Client: The target is a bacterial glutaredoxin: MKKITIYSTRICPYCVRAKNFFNKKNLEYTEIMIDRDPEQMREMMEKSGRQSVPQIFIGDYHVGGFDDLIEYDMDGKLEGLLG

The starting antibody Fv is: VH: QVQLVQSGAEVKKPGSSVKVSCKASGGTSKNYFVGWVRQAPGQGLEWVGSVFPIDDFKNYARKFQGRVTITADKSSNIAYMELTSLRFEDTAVYYCARVEFNEDPFDDDIDDDDRIVWGQGTTVTVSS VL: QSALTQPPSASGSPGQSVTISCTGTYNDIGFGDYVSWYQQHAGKVPKLMIFEASKRPSGVPDRFSGSKSGNTASLTVSGLQAEDEADYYCSSIDFFNPLYVFGGGTKLTVL

Predicted structure:
């Protein structure tokens, strides 16, 4: 099972939805808070190419934000990414 | 549907304090803001401050720093705004607003239209 | 500083379009997409017209549209009608200093 990483901020509506999605599926994740950590913000932006939260990774694969996560699940692709 | 009911109108003397309550009913989310804005007669809306109750994050507009305290009681779903050292220019209608975030990841409704709800307003009059 | 900047007034004739700007910073408008627009008629509580920069709640006509570019958000009201005469406020979330910030409002007059 590959690790799930969520880049987030303290105030982030879609981060809450993403975390609840993983919790309801009994999937563990690591949360990286970027709002007080410029190095982590820079890392998120470099790895994702985006300047928004959440940004979700499964292993090294960039899933995207919350809408992307739900699209992967609806398309039946999420379990393949988890391994 | 979330509904907000604020405490009743207040008449206060300069130098005193006022504490306005804002009770929510029907909300299901733990992740919400309660914001406080005011509108003086003939003026636009002015942000006073807000609280994010789950983490107890509070922010106040610079103008009110040191005179305002915003709190929330998560168990009773009541938020409060207390403004001290009242001045004549604090006469206004004070509104609470509650911004709830949809926490359900499986809600496929693309229109999250009940995101913000306003209280009915509380008139505070500062008069000698 | 933490306030969003709007023009104090705007006007248009019935059937025309008007655009109201809302300028902030990277932290509150540039980063993320949480700009909201509110319409307030005299004596009424504000009504949400646009959320997440460009989305319309149910019941809001599609002649109201929102967009943003850089640190500036815009509300466009097309096909102006007399009832569109109101005060319009923008707001957003500062993700880095968790603030809910408001613009000073724009009085829209329908000529």
């Amino acid at each position: 099972m590959k690790k799930i990483t969520i880049y987030s901020t303290r105030i982030c509506p879609y981060c809450v939805r993403a975390k609840n999605f993983f919790n309801k599926k009994n999937l563990e994740y690591t949360e990286i808070m970027i709002d007080r950590d410029p190095e982590q913000m820079r890392e998120m932006m470099e790895k994702s190419g985006r300047q928004s939260v959440p940004q979700i990774f499964i292993g090294d694969y960039h899933v995207g934000g919350f809408d992307d996560l739900i699209e992967y699940d609806m398309d039946g692709k999420l379990e393949g990414l988890l391994g | 549907q979330v509904q907000l009911v604020q405490s009743g109108a207040e008449v206060k003397k300069p130098g005193s304090s006022v504490k306005v309550s804002c009770k929510a009913s029907g909300g299901t989310s733990k992740n919400y803001f309660v914001g406080w804005v005011r509108q003086a007669p003939g003026q636009g809306l002015e942000w006073v401050g807000s609280v994010f109750p789950i983490d107890d994050f509070k922010n106040y507009a610079r103008k009110f720093q040191g005179r305002v305290t915003i709190t929330a009681d998560k168990s009773s779903n009541i938020a409060y705004m207390e403004l001290t050292s009242l001045r004549f220019e604090d006469t206004a209608v004070y509104y609470c607003a509650r911004v709830e975030f949809n926490e359900d990841p499986f809600d496929d409704d693309i229109d999250d239209d009940d995101r913000i709800v306003w209280g009915q307003g509380t008139t505070v009059t500062v008069s000698s | 500083q933490s306030a969003l900047t709007q023009p104090p007034s705007a006007s248009g004739s019935p059937g025309q379009s008007v655009t109201i700007s809302c300028t902030g910073t990277y932290n509150d408008i540039g980063f993320g997409d949480y700009v909201s627009w509110y319409q307030q008629h005299a004596g009424k509580v504000p009504k949400l017209m646009i959320f997440e920069a460009s989305k319309r709640p149910s019941g809001v006509p599609d002649r109201f549209s929102g967009s943003k570019s850089g640190n500036t958000a815009s509300l466009t009201v097309s096909g102006l009608q007399a009832e569109d005469e109101a005060d319009y406020y923008c707001s957003s979330i500062d993700f880095f200093n968790p603030l809910y910030v408001f613009g000073g409002g724009t009085k829209l007059t329908v000529l």

How does it sit?

Consultant: Every structure and binding outcome here comes from computer models, not measurement. Numbering runs sequentially along each chain. Heavy CDR-H3 lies along the target helix bearing V16, R17, N20 and F21. Loops from both chains surround target R10, I11 and P13, while light CDR-L1 reaches target M41 and the Q51 to V53 loop. Each trial is compared with the template, the best design so far.

Client: What does heavy F52L + light Y34H do?

Consultant: Heavy F52 in CDR-H2 rests on target I11, and light Y34 in CDR-L1 on target P13 and Y14. Predicted binding is greatly reduced, and no reliable pose emerges. Both replacements shrink a side chain, perhaps leaving this hydrophobic patch poorly covered.

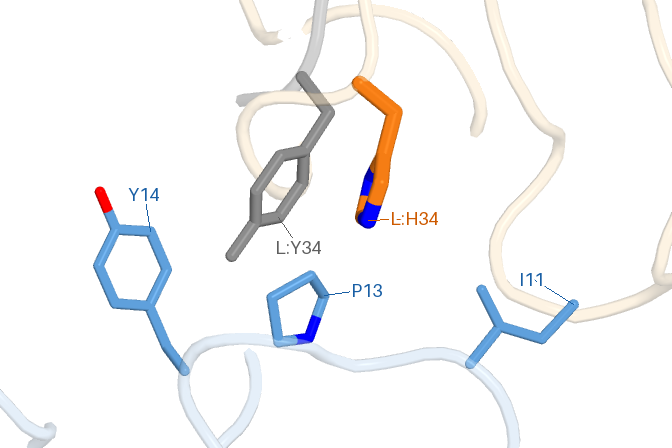
Light Y34H beside target I11, P13 and Y14, with the old side chain gray, the new one orange and target residues blue. These views use one predicted model apiece and draw its polar contacts as dashes; a bond that most other predictions lack is treated as absent in the text.

Client: And heavy F33G + light F96R?

Consultant: Heavy F33 in CDR-H1 touches target I11. Light F96 in CDR-L3 meets target D35 and M41, its backbone hydrogen-bonding to R10. The pair greatly reduces predicted binding, leaving the placement uncertain. Glycine removes the cover over I11, and arginine may bring charge too close to M41.

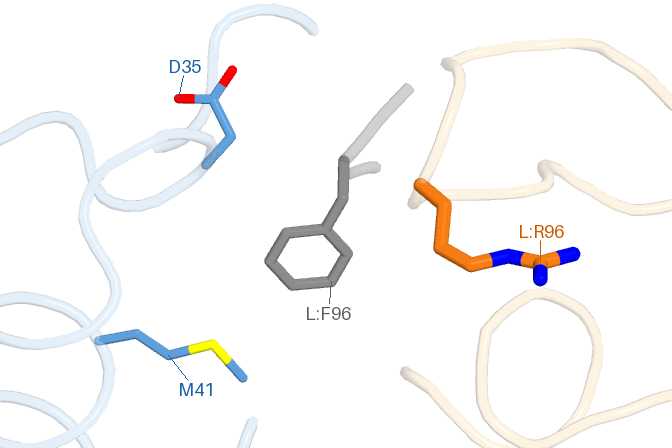
Light F96R, overlaid on the earlier pose, with target D35 and M41.

Client: What about light F31Y + E52D?

Consultant: Light F31 in CDR-L1 nestles among target I34, M41, Q51, S52 and V53. Light E52 in CDR-L2 hydrogen-bonds to target Y14. Predicted binding is sharply reduced, with no dependable structure. The added hydroxyl may crowd that pocket, or the shorter aspartate may miss Y14.

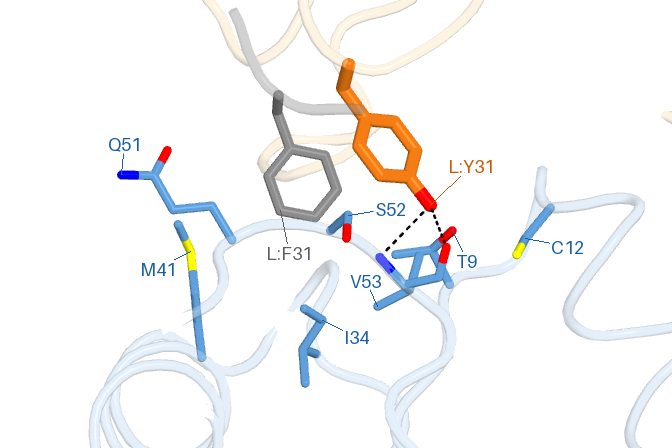
Light F31Y among target I34, M41, Q51, S52 and V53.

Client: How does heavy E103Q + light E52G fare?

Consultant: Heavy E103 in CDR-H3 leans on target V16 and makes a backbone hydrogen bond to N20; light E52 holds target Y14. Here predicted binding is much reduced, and the complex is unresolved. Glycine cannot supply the side-chain bond to Y14, and both replacements remove negative charge, so either could matter.

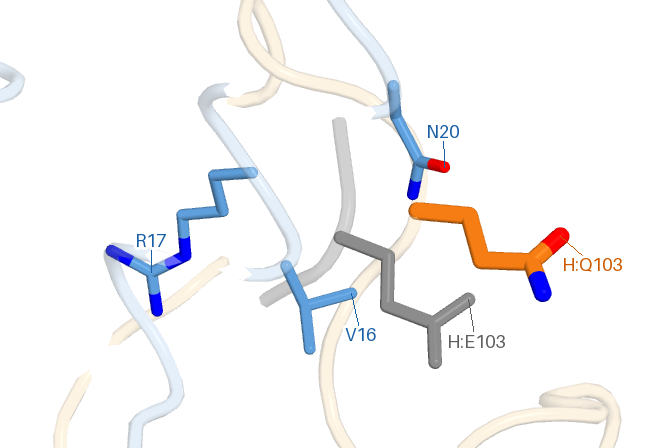
Heavy E103Q near target V16, R17 and N20.

Client: Take heavy D55Q + E103M.

Consultant: Heavy D55 in CDR-H2 only grazes target R10, while heavy E103 meets V16 and N20. Predicted binding is reduced. Heavy Q55 now touches target V16 and heavy M103 keeps the backbone bond to N20, but heavy P105 and F106 lose some helix contacts. Removing acids may be unfavorable near the target's arginines.

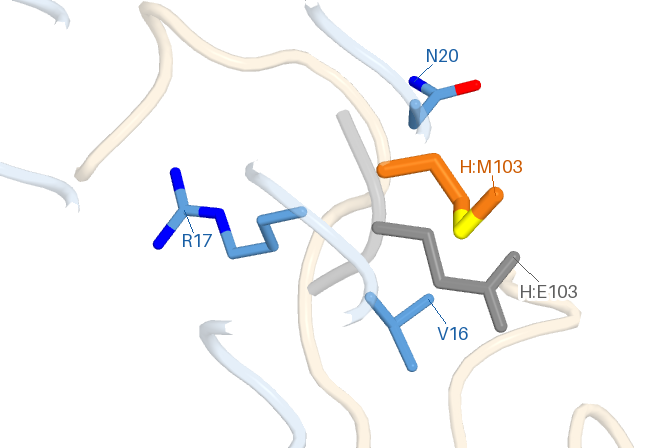
Heavy E103M with target V16, R17 and N20.

Client: What follows from heavy P105R + light Y34G?

Consultant: Heavy P105 in CDR-H3 fits against target N20, F21, K24 and F66, and light Y34 covers P13 and Y14. These replacements reduce predicted binding. Heavy R105 lands beside target R17, where like charges probably repel, and light G34 makes no lasting contact.

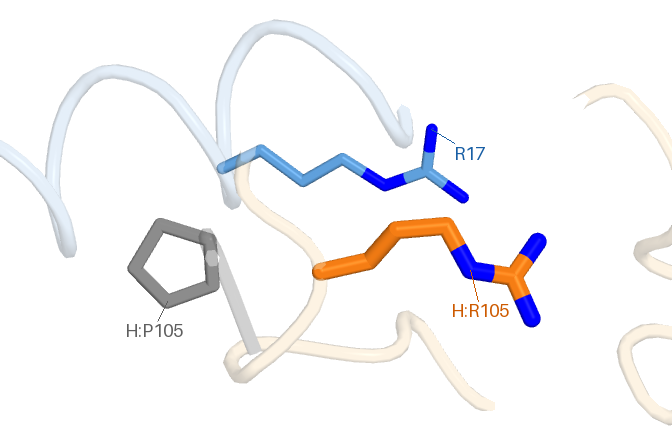
Heavy P105R and target R17, with the old binder overlaid on the new pose.

Client: And heavy N31L + E103L?

Consultant: Heavy N31 in CDR-H1 just brushes target V16, which heavy E103 also contacts. Predicted binding comes out reduced. Heavy L31 gains contact with V16 and R17, and heavy L103 keeps the N20 bond, but heavy D104 loses its backbone bond to R17. Added hydrophobic contact seemingly fails to offset a looser CDR-H3.

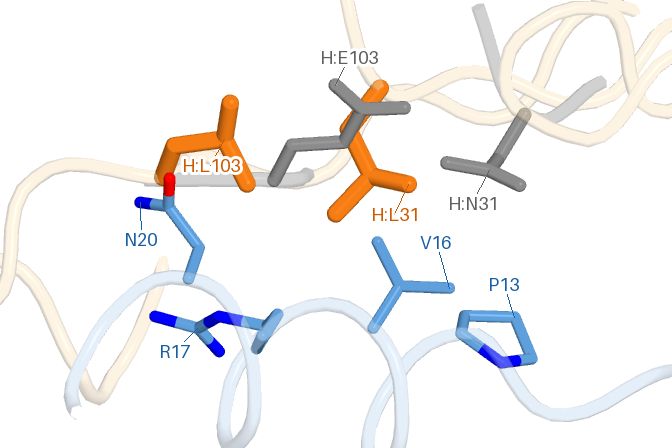
Heavy E103L and N31L around target P13, V16, R17 and N20.

Client: What happens with light Y26L + F96M?

Consultant: Light Y26 in CDR-L1 touches target M41 and hydrogen-bonds to Q51; light F96 meets R10, D35 and M41. Predicted binding is improved, and this becomes the template. Light L26 stays against Q51. Light M96 lies along target R36, D37, P38 and M41, with a backbone-to-backbone bond to R36, while heavy D55 gains a salt bridge to R10. Flexible methionine may follow this surface better than a rigid ring, though the credit belongs to the pair.

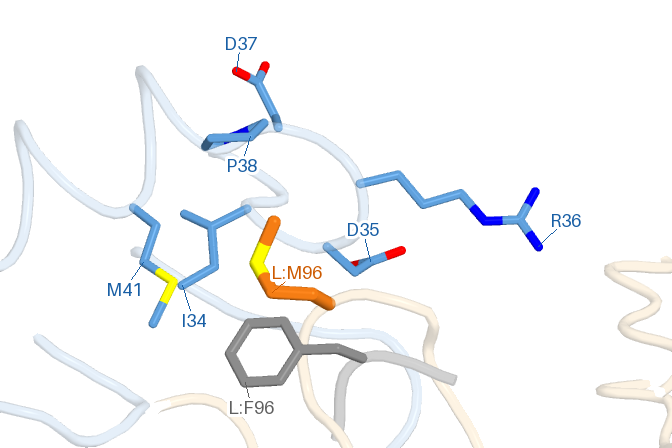
Light F96M beside target R36, D37, P38 and M41.

Client: How about light G32W + M96R?

Consultant: Light G32 in CDR-L1 bonds backbone to backbone with target Q51, and light M96 spans R36 to P38 and M41. Predicted binding is greatly reduced, without a credible pose. Tryptophan may be too bulky there, and arginine again puts charge where nonpolar contact seems preferred.

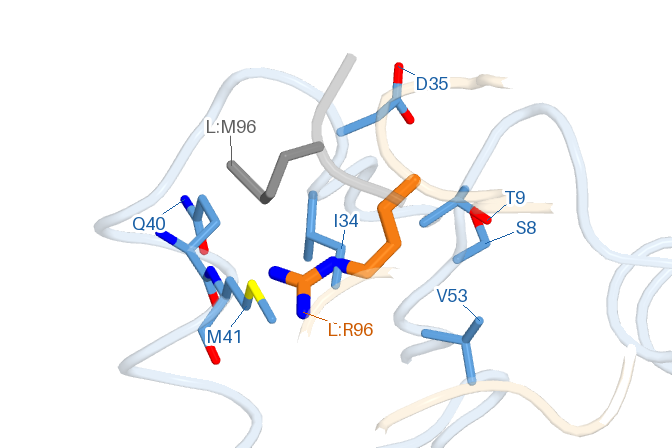
Light M96R, overlaid on the earlier pose, near target I34, D35 and M41.

Client: And heavy F101R + light G32Q?

Consultant: Heavy F101 in CDR-H3 covers target I11, P13 and V16, and light G32 holds Q51. The result is reduced predicted binding. Heavy R101 hydrogen-bonds to the backbone of target R10 and C12 but leaves P13 and V16. Light Q32 keeps the Q51 bond and adds one to V53. The new polar bonds probably do not repay the lost hydrophobic cover.

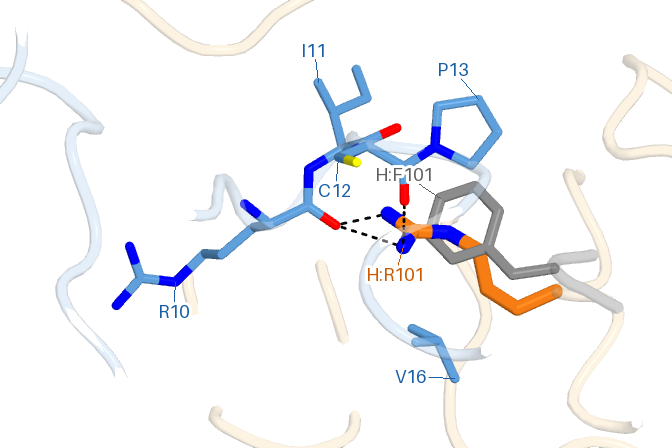
Heavy F101R with target R10, I11, C12, P13 and V16.

Client: What of heavy D113E + light G32M?

Consultant: Heavy D113 in CDR-H3 hydrogen-bonds to target Y14 and pairs with R17; light G32 meets the Q51 backbone. Predicted binding is strongly reduced, and the model settles on no clear arrangement. Glutamate's extra length may misplace the charge. Glutamine fits at light 32, so size alone would not explain a problem with methionine.

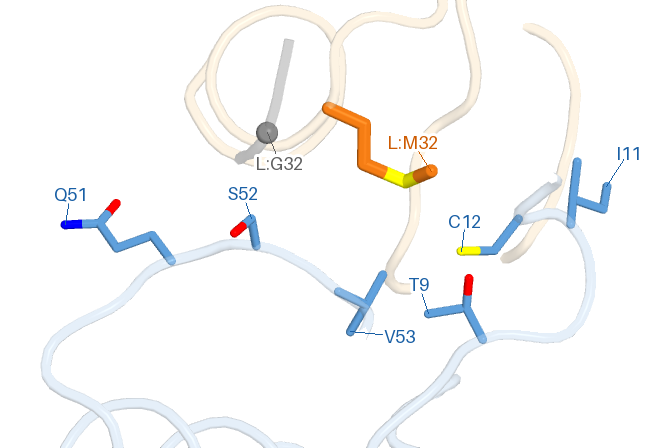
Light G32M near target Q51, S52 and V53.

Client: What does heavy F33L + light F95L give?

Consultant: Heavy F33 contacts target I11, and light F95 in CDR-L3 sits on T9 and V53. Predicted binding is far reduced, with no trustworthy pose. Leucine may underfill the space by T9 and V53, but this pair alone cannot separate the replacements.

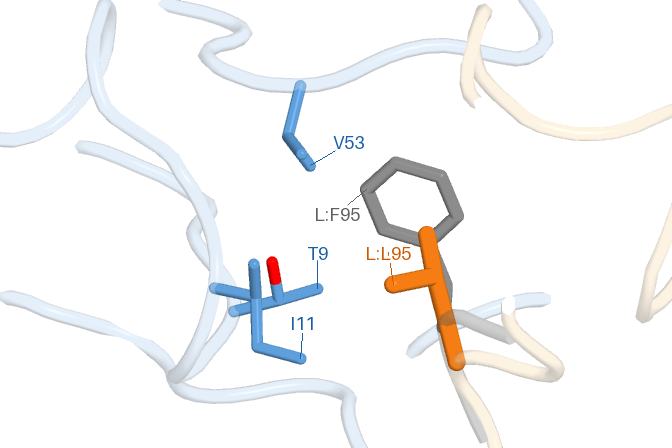
Light F95L beside target T9, I11 and V53.

Client: And heavy D55E + F101L?

Consultant: Heavy D55 forms the salt bridge to target R10, and heavy F101 covers I11, P13 and V16. Together they leave predicted binding reduced. Heavy E55 gives up R10 and only skims target K19, while heavy L101 loses I11. Keeping charge and hydrophobicity is apparently not enough when the shapes change.

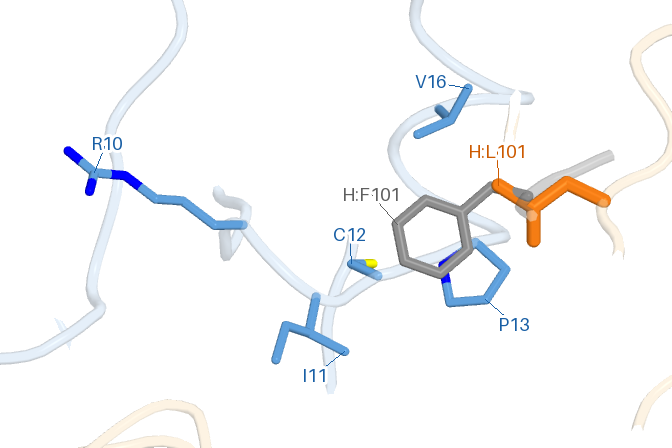
Heavy F101L near target I11, P13 and V16.

Client: How does light L26I + G30T do?

Consultant: Both lie in CDR-L1 at target Q51, light L26 by packing and light G30 through a backbone hydrogen bond. Predicted binding is greatly reduced. The antibody adopts another pose, and neither new residue keeps a stable contact. Both branch next to the backbone, which may distort the loop.

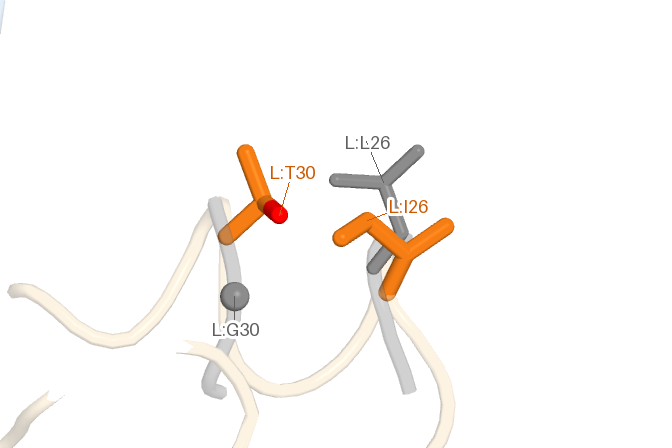
Light L26I and G30T, with the old binder overlaid on the new pose and no target residue near enough to draw.

Client: What about heavy F33L + D107N?

Consultant: Heavy F33 touches target I11, and heavy D107 in CDR-H3 has only slight contact with R17. This improves predicted binding and becomes the template. Heavy L33 retains I11, heavy F52 regains it, and light I93 reaches target P13. Heavy N107 remains marginal, and heavy D113 loses its salt bridge to R17. Leucine may let its neighbors settle closer, though neither replacement is isolated. This also casts suspicion on light F95L in the earlier pairing.

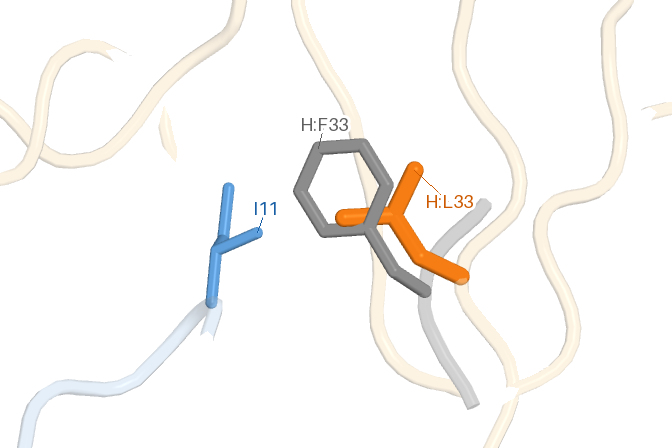
Heavy F33L against target I11.

Client: And heavy F57I + light M96V?

Consultant: Heavy F57 in CDR-H2 lies against target R10, and light M96 along R36, D37, P38 and M41. Predicted binding is heavily reduced. Heavy I57 still touches R10. Light V96 keeps M41 and the R36 backbone bond but loses the packing along R36 to P38, and light N97 loses its bond to R36. Valine is probably too short.

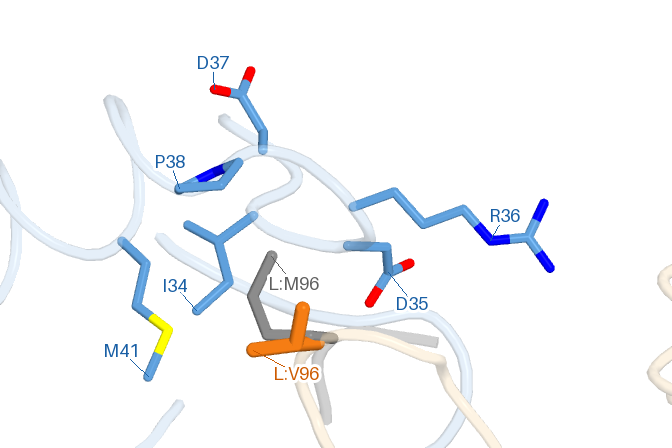
Light M96V with target R36, D37, P38 and M41.

Client: What comes of light L26Y + Y34F?

Consultant: Light L26 touches target M45 and Q51, and light Y34 covers P13 and Y14. Predicted binding is greatly reduced, and no convincing pose appears. Restored tyrosine may no longer fit at light 26, or the hydroxyl at light 34 may matter; the contacts do not say which.

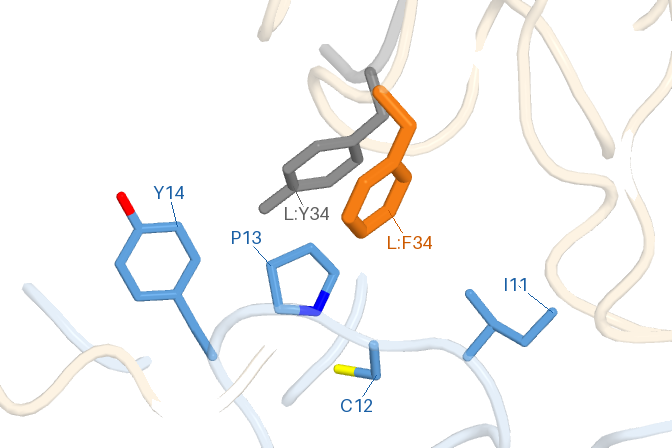
Light Y34F, overlaid on the earlier pose, near target I11, C12, P13 and Y14.

Client: Which design is best overall?

Consultant: The one carrying heavy F33L + D107N and light Y26L + F96M: VH: QVQLVQSGAEVKKPGSSVKVSCKASGGTSKNYLVGWVRQAPGQGLEWVGSVFPIDDFKNYARKFQGRVTITADKSSNIAYMELTSLRFEDTAVYYCARVEFNEDPFNDDIDDDDRIVWGQGTTVTVSS VL: QSALTQPPSASGSPGQSVTISCTGTLNDIGFGDYVSWYQQHAGKVPKLMIFEASKRPSGVPDRFSGSKSGNTASLTVSGLQAEDEADYYCSSIDFMNPLYVFGGGTKLTVL

Its predicted binding is greatly improved over the start, with moderate confidence in the interface.

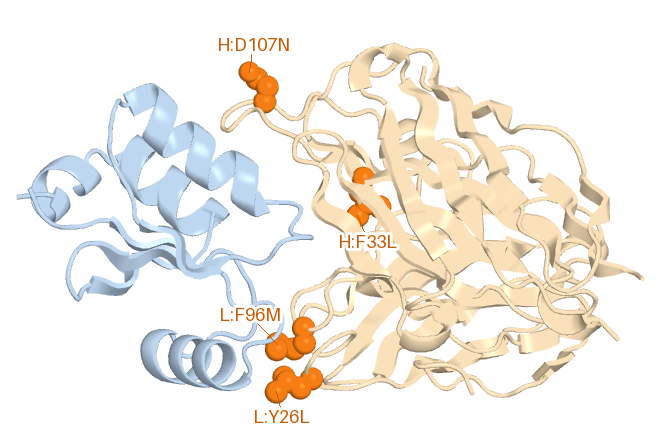
The final complex, with the target pale blue, the binder pale orange and side chains differing from the start as orange spheres.

Client: So what does this target want?

Consultant: With the caution that every replacement came in a pair, the predictions favor hydrophobic cover over target I11 and P13, from leucine at heavy 33, phenylalanine at heavy 52 and 101, and tyrosine at light 34. They favor phenylalanine at light 31 and 95 around target V53, long, flexible methionine at light 96 along R36 to P38 and M41, and leucine at light 26 with glycines at light 30 and 32 beside Q51.

Along the target helix, they favor proline at heavy 105 and glutamate at heavy 103. Elsewhere they favor keeping the acids at their present lengths: heavy D55 at target R10, heavy D113, and light E52. They disfavor arginine at light 96 or heavy 101 and 105, branching next to the CDR-L1 backbone at light 26 and 30, and trading close hydrophobic fit for extra hydrogen bonds.